# Nanobody substitutions against RsfS

The target was ribosomal silencing factor RsfS from Chloroflexota.

Target sequence: MNQDTPTAAIARRIVEILEEHKGEDILFLDVSEQVDFTDYFIIVSATSDRMIQALADAVQDKIRDEFKLHSKLQGVSGGGWTLIDLGDIVVHIFSPERREFYDLESLWKEAKTLLRIQ

Starting nanobody, numbered sequentially along the chain: QVQLQESGGGLVQPGGSLRLSCAASGFTISDDVLSWVRQAPGEGREWVSSIMVPFDMFWYADSVKGRFTIARDNVKNTLYLLMDSLKSDDTAVYYCAREDPGPNGEAYWGQGTQVTVSS

This is the structural model for those sequences.
């Protein structure tokens, strides 16, 4: 198995953090051929706004501590969708209802799925 | 009621420019994902561009990259498509769409605006 770029290793670590903190339905995508603003998407569901915040905090804190990388959080005004912007990695944390509504995954049908965890 | 109304189409020469507008009502675009899709006569839908409005993240189909710019004005609740260097292949009805605009999507709410590039 080829070891991917350092960025891919950070993305895999983020998936582990999300799984450890009870994130659900984790999808890790290589979108580098589809968009110019990033290389990887990670999409995850959280069952409440409180859990969305907890996942976001855990990712930000651990990635800063382990890799010295700072990230920006952005959220929609209506809740249920938070984005962690790491530059080459973008993490989408959704409530299940918002995830189904926006269906971002269908926009990336041609992207390479690197990992899916239920 | 949710409505999307496209405008700004017209007849232009090759190499010309147009700005399309999509006025939204019944919902606020600031928290949404919006797209432009086009349909030429006798063809299926072709996705053109999308924007995740709350995060100002946008992307384009390869056929329009470098020539088209998606933009929005949250105060006016309006999506834009700025089209430059137009070619005859860009002739189509242009629609703005909410939610899933992909090939299997059912999210077209506008009636469209005709763009004709004639030489």
């Amino acid at each position: 198995m080829n070891q991917d770029t350092p960025t891919a290793a950070i993305a895999r670590r983020i998936v582990e953090i999300l799984e450890e903190h009870k994130g659900e339905d984790i999808l890790f995508l290589d979108v580098s051929e589809q968009v110019d603003f990033t290389d990887y998407f990670i999409i995850v569901s959280a069952t409440s706004d409180r859990m969305i915040q907890a996942l976001a905090d855990a990712v930000q804190d651990k990635i800063r501590d382990e890799f010295k990388l700072h990230s920006k959080l952005q959220g929609v005004s209506g809740g249920g969708w938070t984005l962690i912007d790491l530059g080459d990695i973008v993490v989408h944390i959704f409530s299940p209802e918002r995830r189904e509504f926006y269906d971002l995954e269908s926009l990336w049908k041609e992207a390479k799925t690197l990992l899916r965890i239920q | 009621q949710v409505q999307l109304q496209e405008s700004g189409g017209g007849l232009v020469q090759p190499g010309g420019s147009l700005r399309l507008s999509c006025a939204a009502s019944g919902f606020t675009i600031s928290d949404d994902v919006l797209s432009w899709v086009r349909q030429a006569p006798g063809e299926g839908r072709e996705w053109v561009s999308s924007i995740m409005v709350p995060f100002d993240m946008f992307w384009y189909a390869d056929s329009v990259k470098g020539r088209f710019t998606i933009a929005r004005d949250n105060v006016k609740n309006t999506l834009y498509l700025l089209m430059d260097s137009l070619k005859s292949d860009d002739t189509a009805v242009y629609y703005c769409a909410r939610e899933d605009p992909g090939p299997n999507g059912e999210a077209y709410w506008g009636q469209g605006t005709q763009v004709t590039v004639s030489s």

All structures and outcomes here are computed predictions of the interface, and none was checked by experiment.

## Step 1: V33Y

V33Y, in the binder's CDR1, underperformed the starting sequence in silico. Valine had rested against the target's W81 and Y102, whereas the tyrosine variant could not be placed reliably. A large ring may not fit beside those two aromatics.

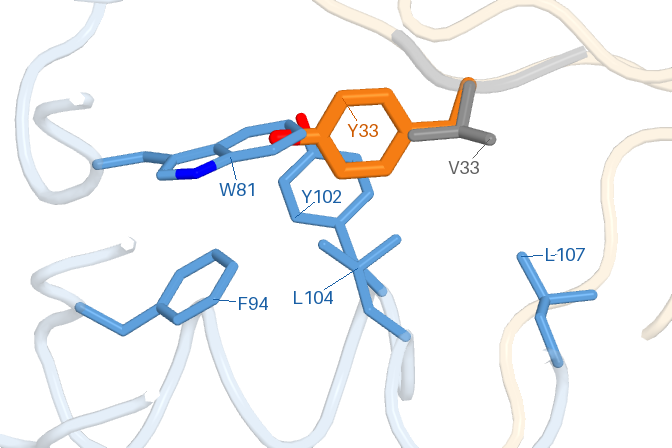
V33Y overlaid on the earlier pose near target W81 and Y102, with the old side chain in gray, the new one in orange and target residues in blue. Each close-up shows one of several predicted models, with close polar atoms joined by dashes; only those that persist from model to model count as bonds in the text.

## Step 2: D31S

D31S, also in CDR1, underperformed the unchanged parent sequence. Aspartate had lain against target V76 and S77, hydrogen-bonding to the S77 side chain and the backbone of S77 and G78, while its own backbone bonded to target Y102. The variant gave no dependable binding model. Serine is shorter and uncharged, and probably could not sustain that network.

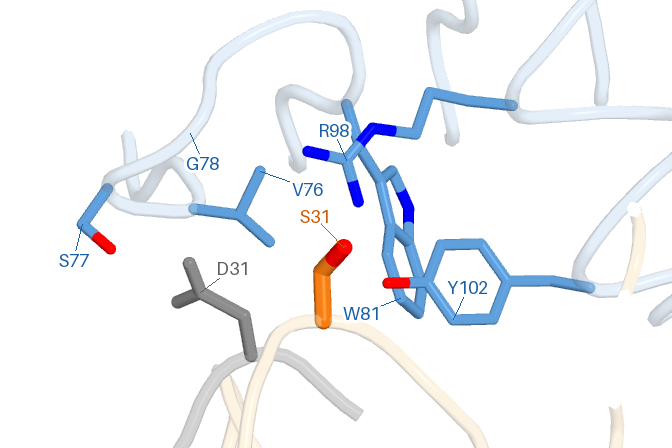
D31S overlaid on the earlier pose beside target V76, S77, G78 and Y102.

## Step 3: F55A

With F55A in CDR2, the design underperformed in silico. Phenylalanine had covered target Q74, G75, W81 and L83, a patch formed by strands. The alanine variant's placement was uncertain, plausibly because a methyl group leaves most of this surface bare.

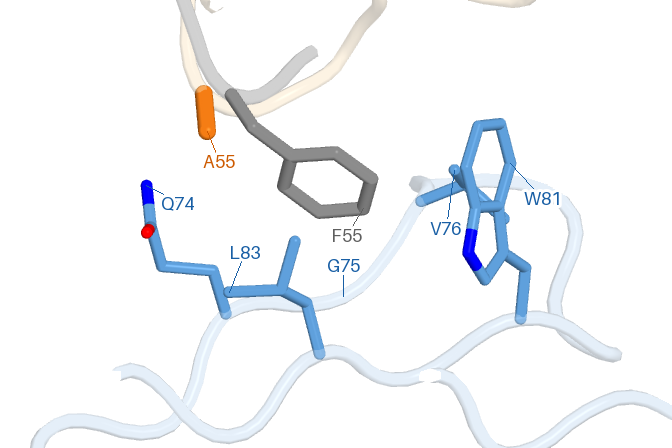
F55A superimposed on the earlier pose near target Q74, G75, W81 and L83.

## Step 4: F55Y

F55Y underperformed the parent sequence as well. It kept the ring that had met target W81 and L83, yet yielded no trustworthy pose. The added hydroxyl may be costly to bury there, though no new contacts were available to support this.

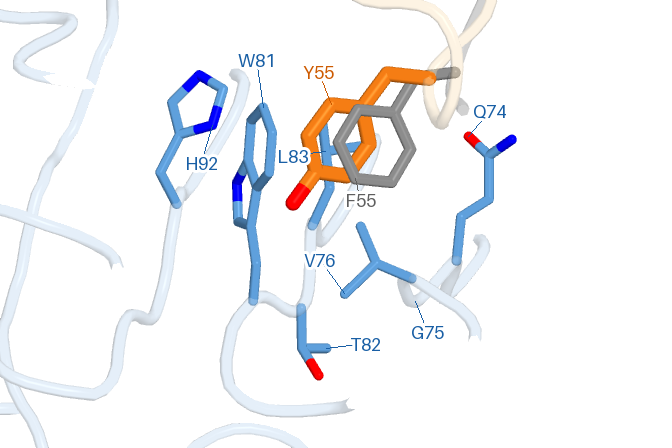
F55Y laid onto the earlier pose near target Q74, W81, T82 and L83.

## Step 5: F58I

The CDR2 substitution F58I underperformed in silico. Phenylalanine had only grazed target F37, and the isoleucine variant could not be positioned with confidence. So marginal a contact does not explain the result.

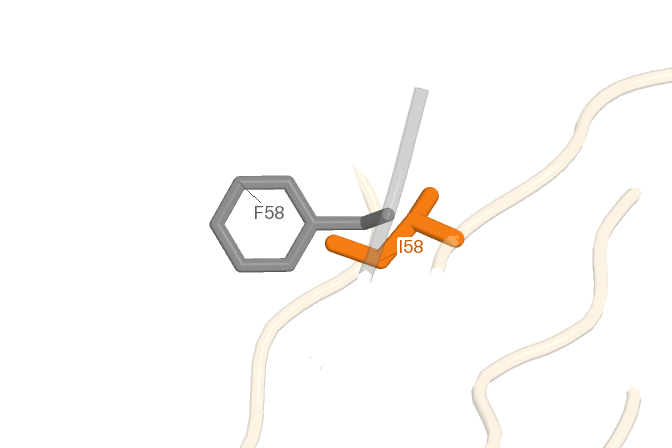
F58I, with no target residue near enough to be drawn.

## Step 6: E99H

E99H, in CDR3, outperformed the parent sequence by a wide margin in silico. Glutamate had made only glancing contact with target F101. Histidine settled against target L107, and the binder's neighbouring D100 gained packing with F101. These helical target residues are hydrophobic, so a largely neutral ring probably suited them better than a carboxylate. E99H was carried forward.

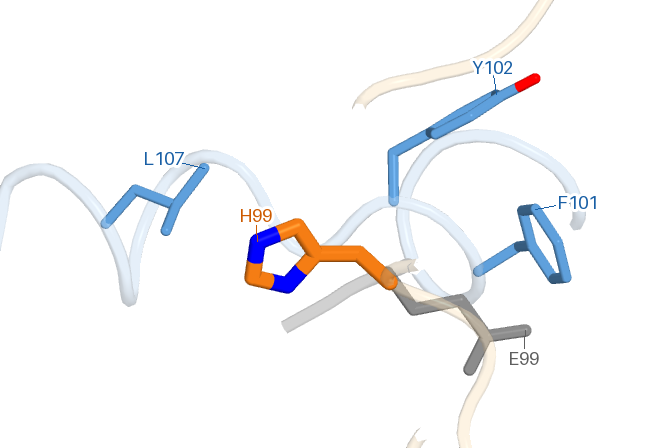
E99H with target F101, Y102 and L107.

## Step 7: D100P

Adding D100P in CDR3 gave a design that outperformed the E99H parent sequence in silico. Aspartate had contacted target F101 alone, while proline reached both F101 and Y102. Removing a charge and offering more nonpolar surface to these rings is a likely explanation. In this model the binder's H99 also hydrogen-bonded to target S106 and the backbone of Y102 and D103. The parent sequence became E99H+D100P.

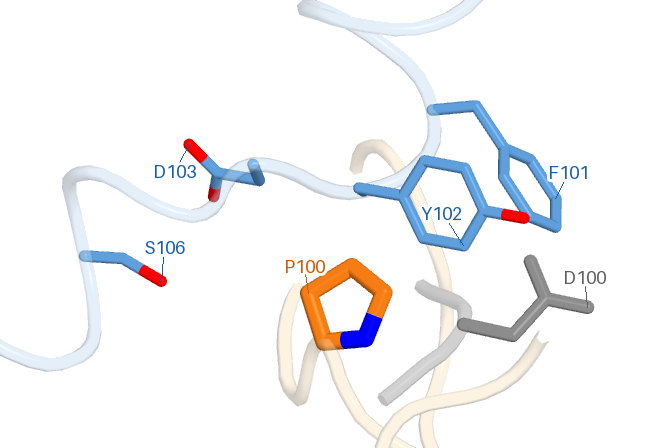
D100P near target F101, Y102, D103 and S106, with the old binder laid onto the new pose.

## Step 8: F55Y

Repeated on the new parent sequence, F55Y again underperformed. This time the tyrosine was placed, keeping phenylalanine's contacts with target Q74, G75, W81 and L83 and adding a hydrogen bond to the W81 backbone. The contacts do not account for the decline, although the bond may not have repaid the cost of stripping water from the hydroxyl.

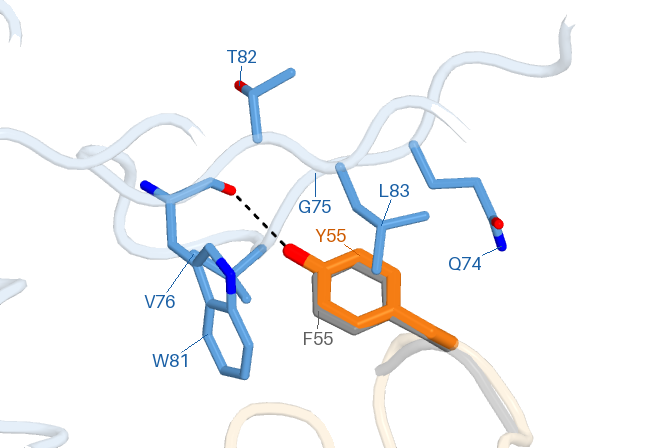
F55Y beside target Q74, G75, W81 and L83.

## Step 9: D31G

The D31G variant underperformed in silico. Glycine retained the backbone hydrogen bond to target Y102, which needs no side chain, but lost aspartate's packing and bonds along the target's V76–G78 loop. This suggested that the side chain's hold on the loop mattered.

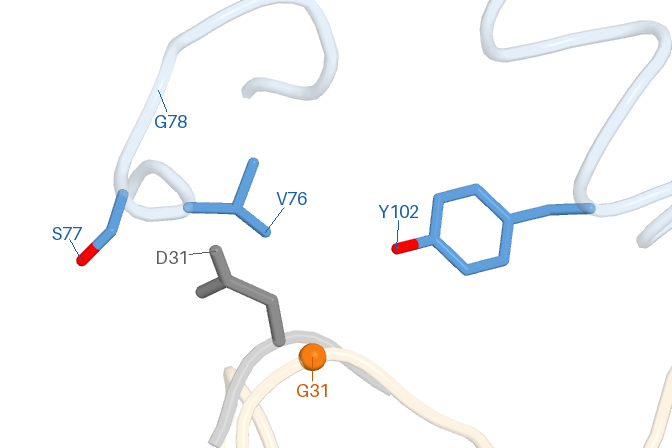
D31G with target V76, S77, G78 and Y102.

## Step 10: M52I

M52I, in CDR2, underperformed the parent sequence. Methionine had touched target F37, W81 and H92. Isoleucine kept W81 and picked up L104 but lost the other two, while the binder's M57 gained contact with target V90. A flexible, unbranched chain seemed to fit among these rings better than a shorter, branched one.

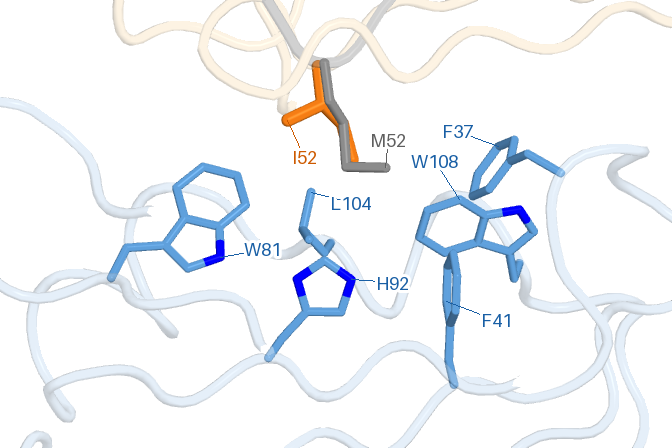
M52I among target F37, W81, H92 and L104.

## Step 11: F55M

F55M underperformed heavily in silico. Methionine met the same target residues as phenylalanine, namely Q74, G75, W81 and L83, but the binder's D31 lost its hydrogen bond to the backbone of target G78. A flat, rigid ring may seat this region better than a flexible chain, although the contact changes were small for so large a drop.

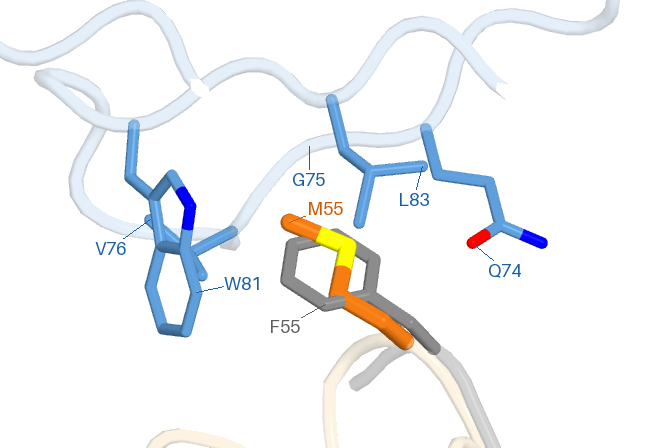
F55M against target Q74, G75, W81 and L83.

## Step 12: D31Q

D31Q underperformed relative to the parent sequence. Glutamine preserved the hydrogen bonds to target S77 and the backbone bond to Y102, but gave up the bond to G78 and the packing against V76 and S77. Polarity alone appeared insufficient, with the loop preferring aspartate's length, its charge or both.

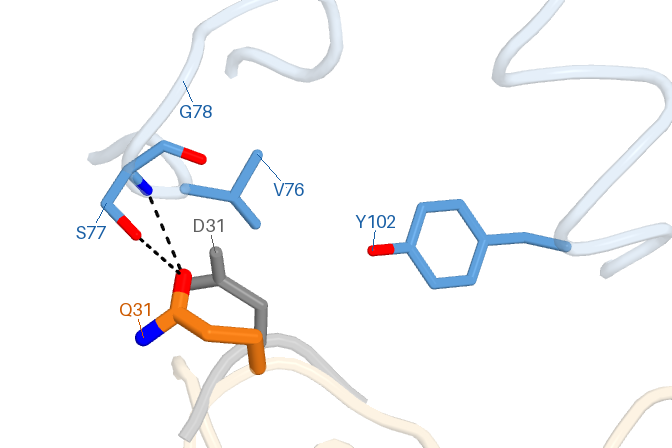
D31Q beside target V76, S77, G78 and Y102.

## Step 13: P100T

P100T performed about level with the parent sequence in silico. Like proline, threonine lay against target F101 and Y102. The earlier gain here therefore probably did not require proline's ring, only a compact, uncharged residue that met both aromatics. Proline was retained.

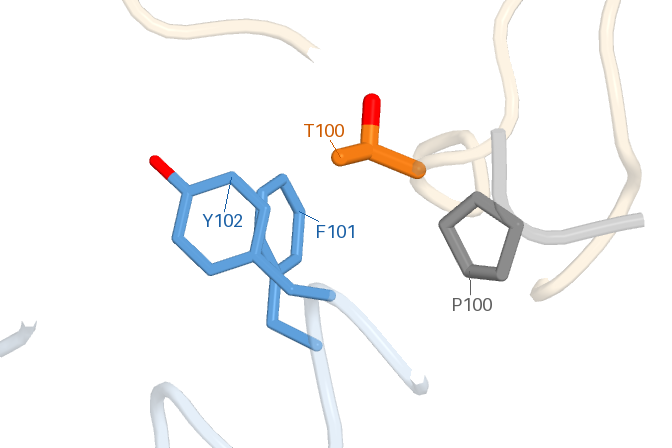
P100T with target F101 and Y102, the old binder overlaid on the new pose.

## Step 14: F55L

With F55L, the design underperformed by a large margin. No credible pose replaced the one in which phenylalanine had spanned target Q74, G75, W81 and L83. Together with methionine, leucine suggested that hydrophobicity could not stand in for an aromatic face.

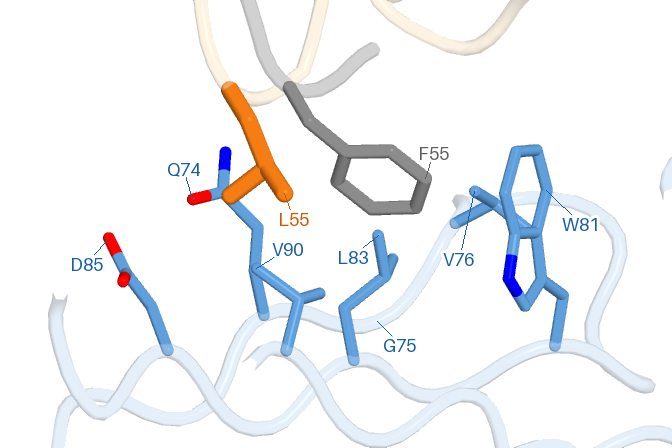
F55L superimposed on the earlier pose near target Q74, G75, W81 and L83.

## Step 15: D31L

D31L strongly underperformed in silico. Of aspartate's contacts, only the backbone bond to target Y102 survived. Glycine had lost the same contacts at less cost, so leucine's nonpolar bulk beside the loop's polar groups may have added a penalty.

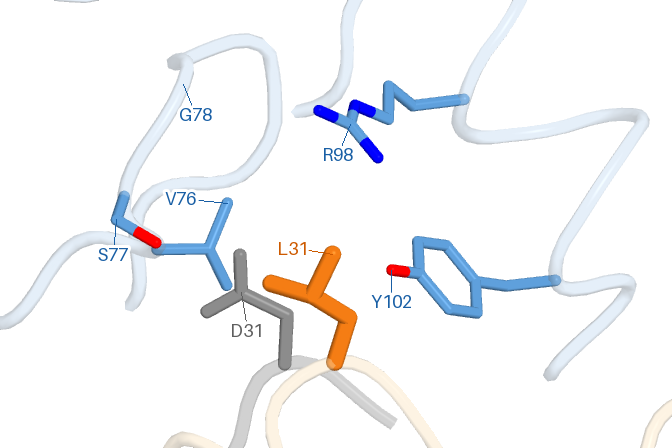
D31L near target V76, S77, G78 and Y102.

## Step 16: D31Y

D31Y also underperformed the parent sequence severely. Tyrosine kept the backbone bond to target Y102, leaned on W81 and Y102, and hydrogen-bonded to the V76 backbone, but aspartate's bonds to S77 and G78 were gone. The binder's P101 gained contact with target F101, while its P54 lost target V76. The new contacts apparently could not compensate for the disturbed hold on the loop.

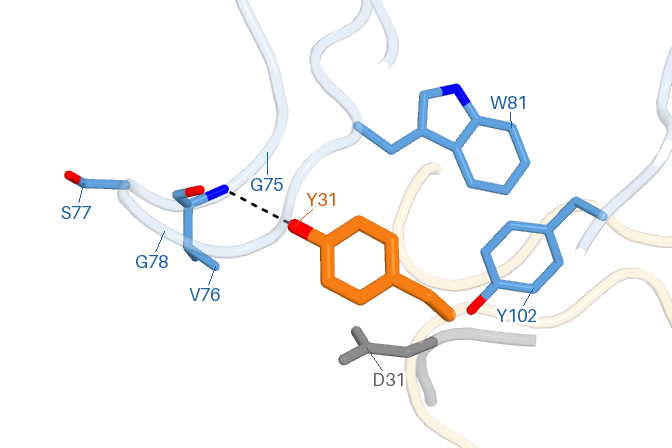
D31Y among target V76, S77, G78, W81 and Y102.

## E99H+D100P

The best design overall was E99H+D100P, which far outperformed the starting sequence in silico. Its interface was predicted with moderate confidence.

Final sequence: QVQLQESGGGLVQPGGSLRLSCAASGFTISDDVLSWVRQAPGEGREWVSSIMVPFDMFWYADSVKGRFTIARDNVKNTLYLLMDSLKSDDTAVYYCARHPPGPNGEAYWGQGTQVTVSS

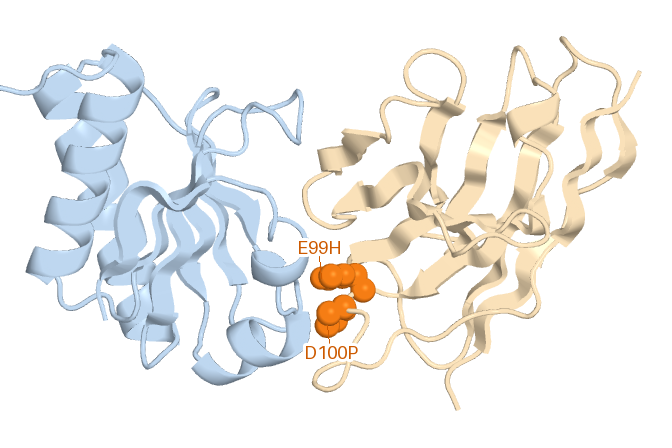
The whole final complex, with the target in pale blue, the binder in pale orange and the E99H+D100P side chains as orange spheres.

## What RsfS wants from a binder

The predictions favored aspartate at binder position 31, bonded to target S77 and G78, and phenylalanine at 55, covering the strand patch around target W81 and L83. Every replacement tried at either position underperformed. Near W81, they also preferred the binder's small V33 and flexible M52, each tested against only one alternative.

In CDR3, the models favored histidine at 99, beside target S106 and L107, and a compact, uncharged proline or threonine at 100, against target F101 and Y102. The binder's P54, M57 and W59 supplied further hydrophobic contacts, and its framework K65 formed a salt bridge with target D36, but none of these was varied.

The predictions argued against acidic residues at binder positions 99 and 100, tyrosine at 33 and isoleucine at 52 or 58. The most damaging substitutions put bulky leucine or tyrosine at 31, or non-aromatic methionine or leucine at 55.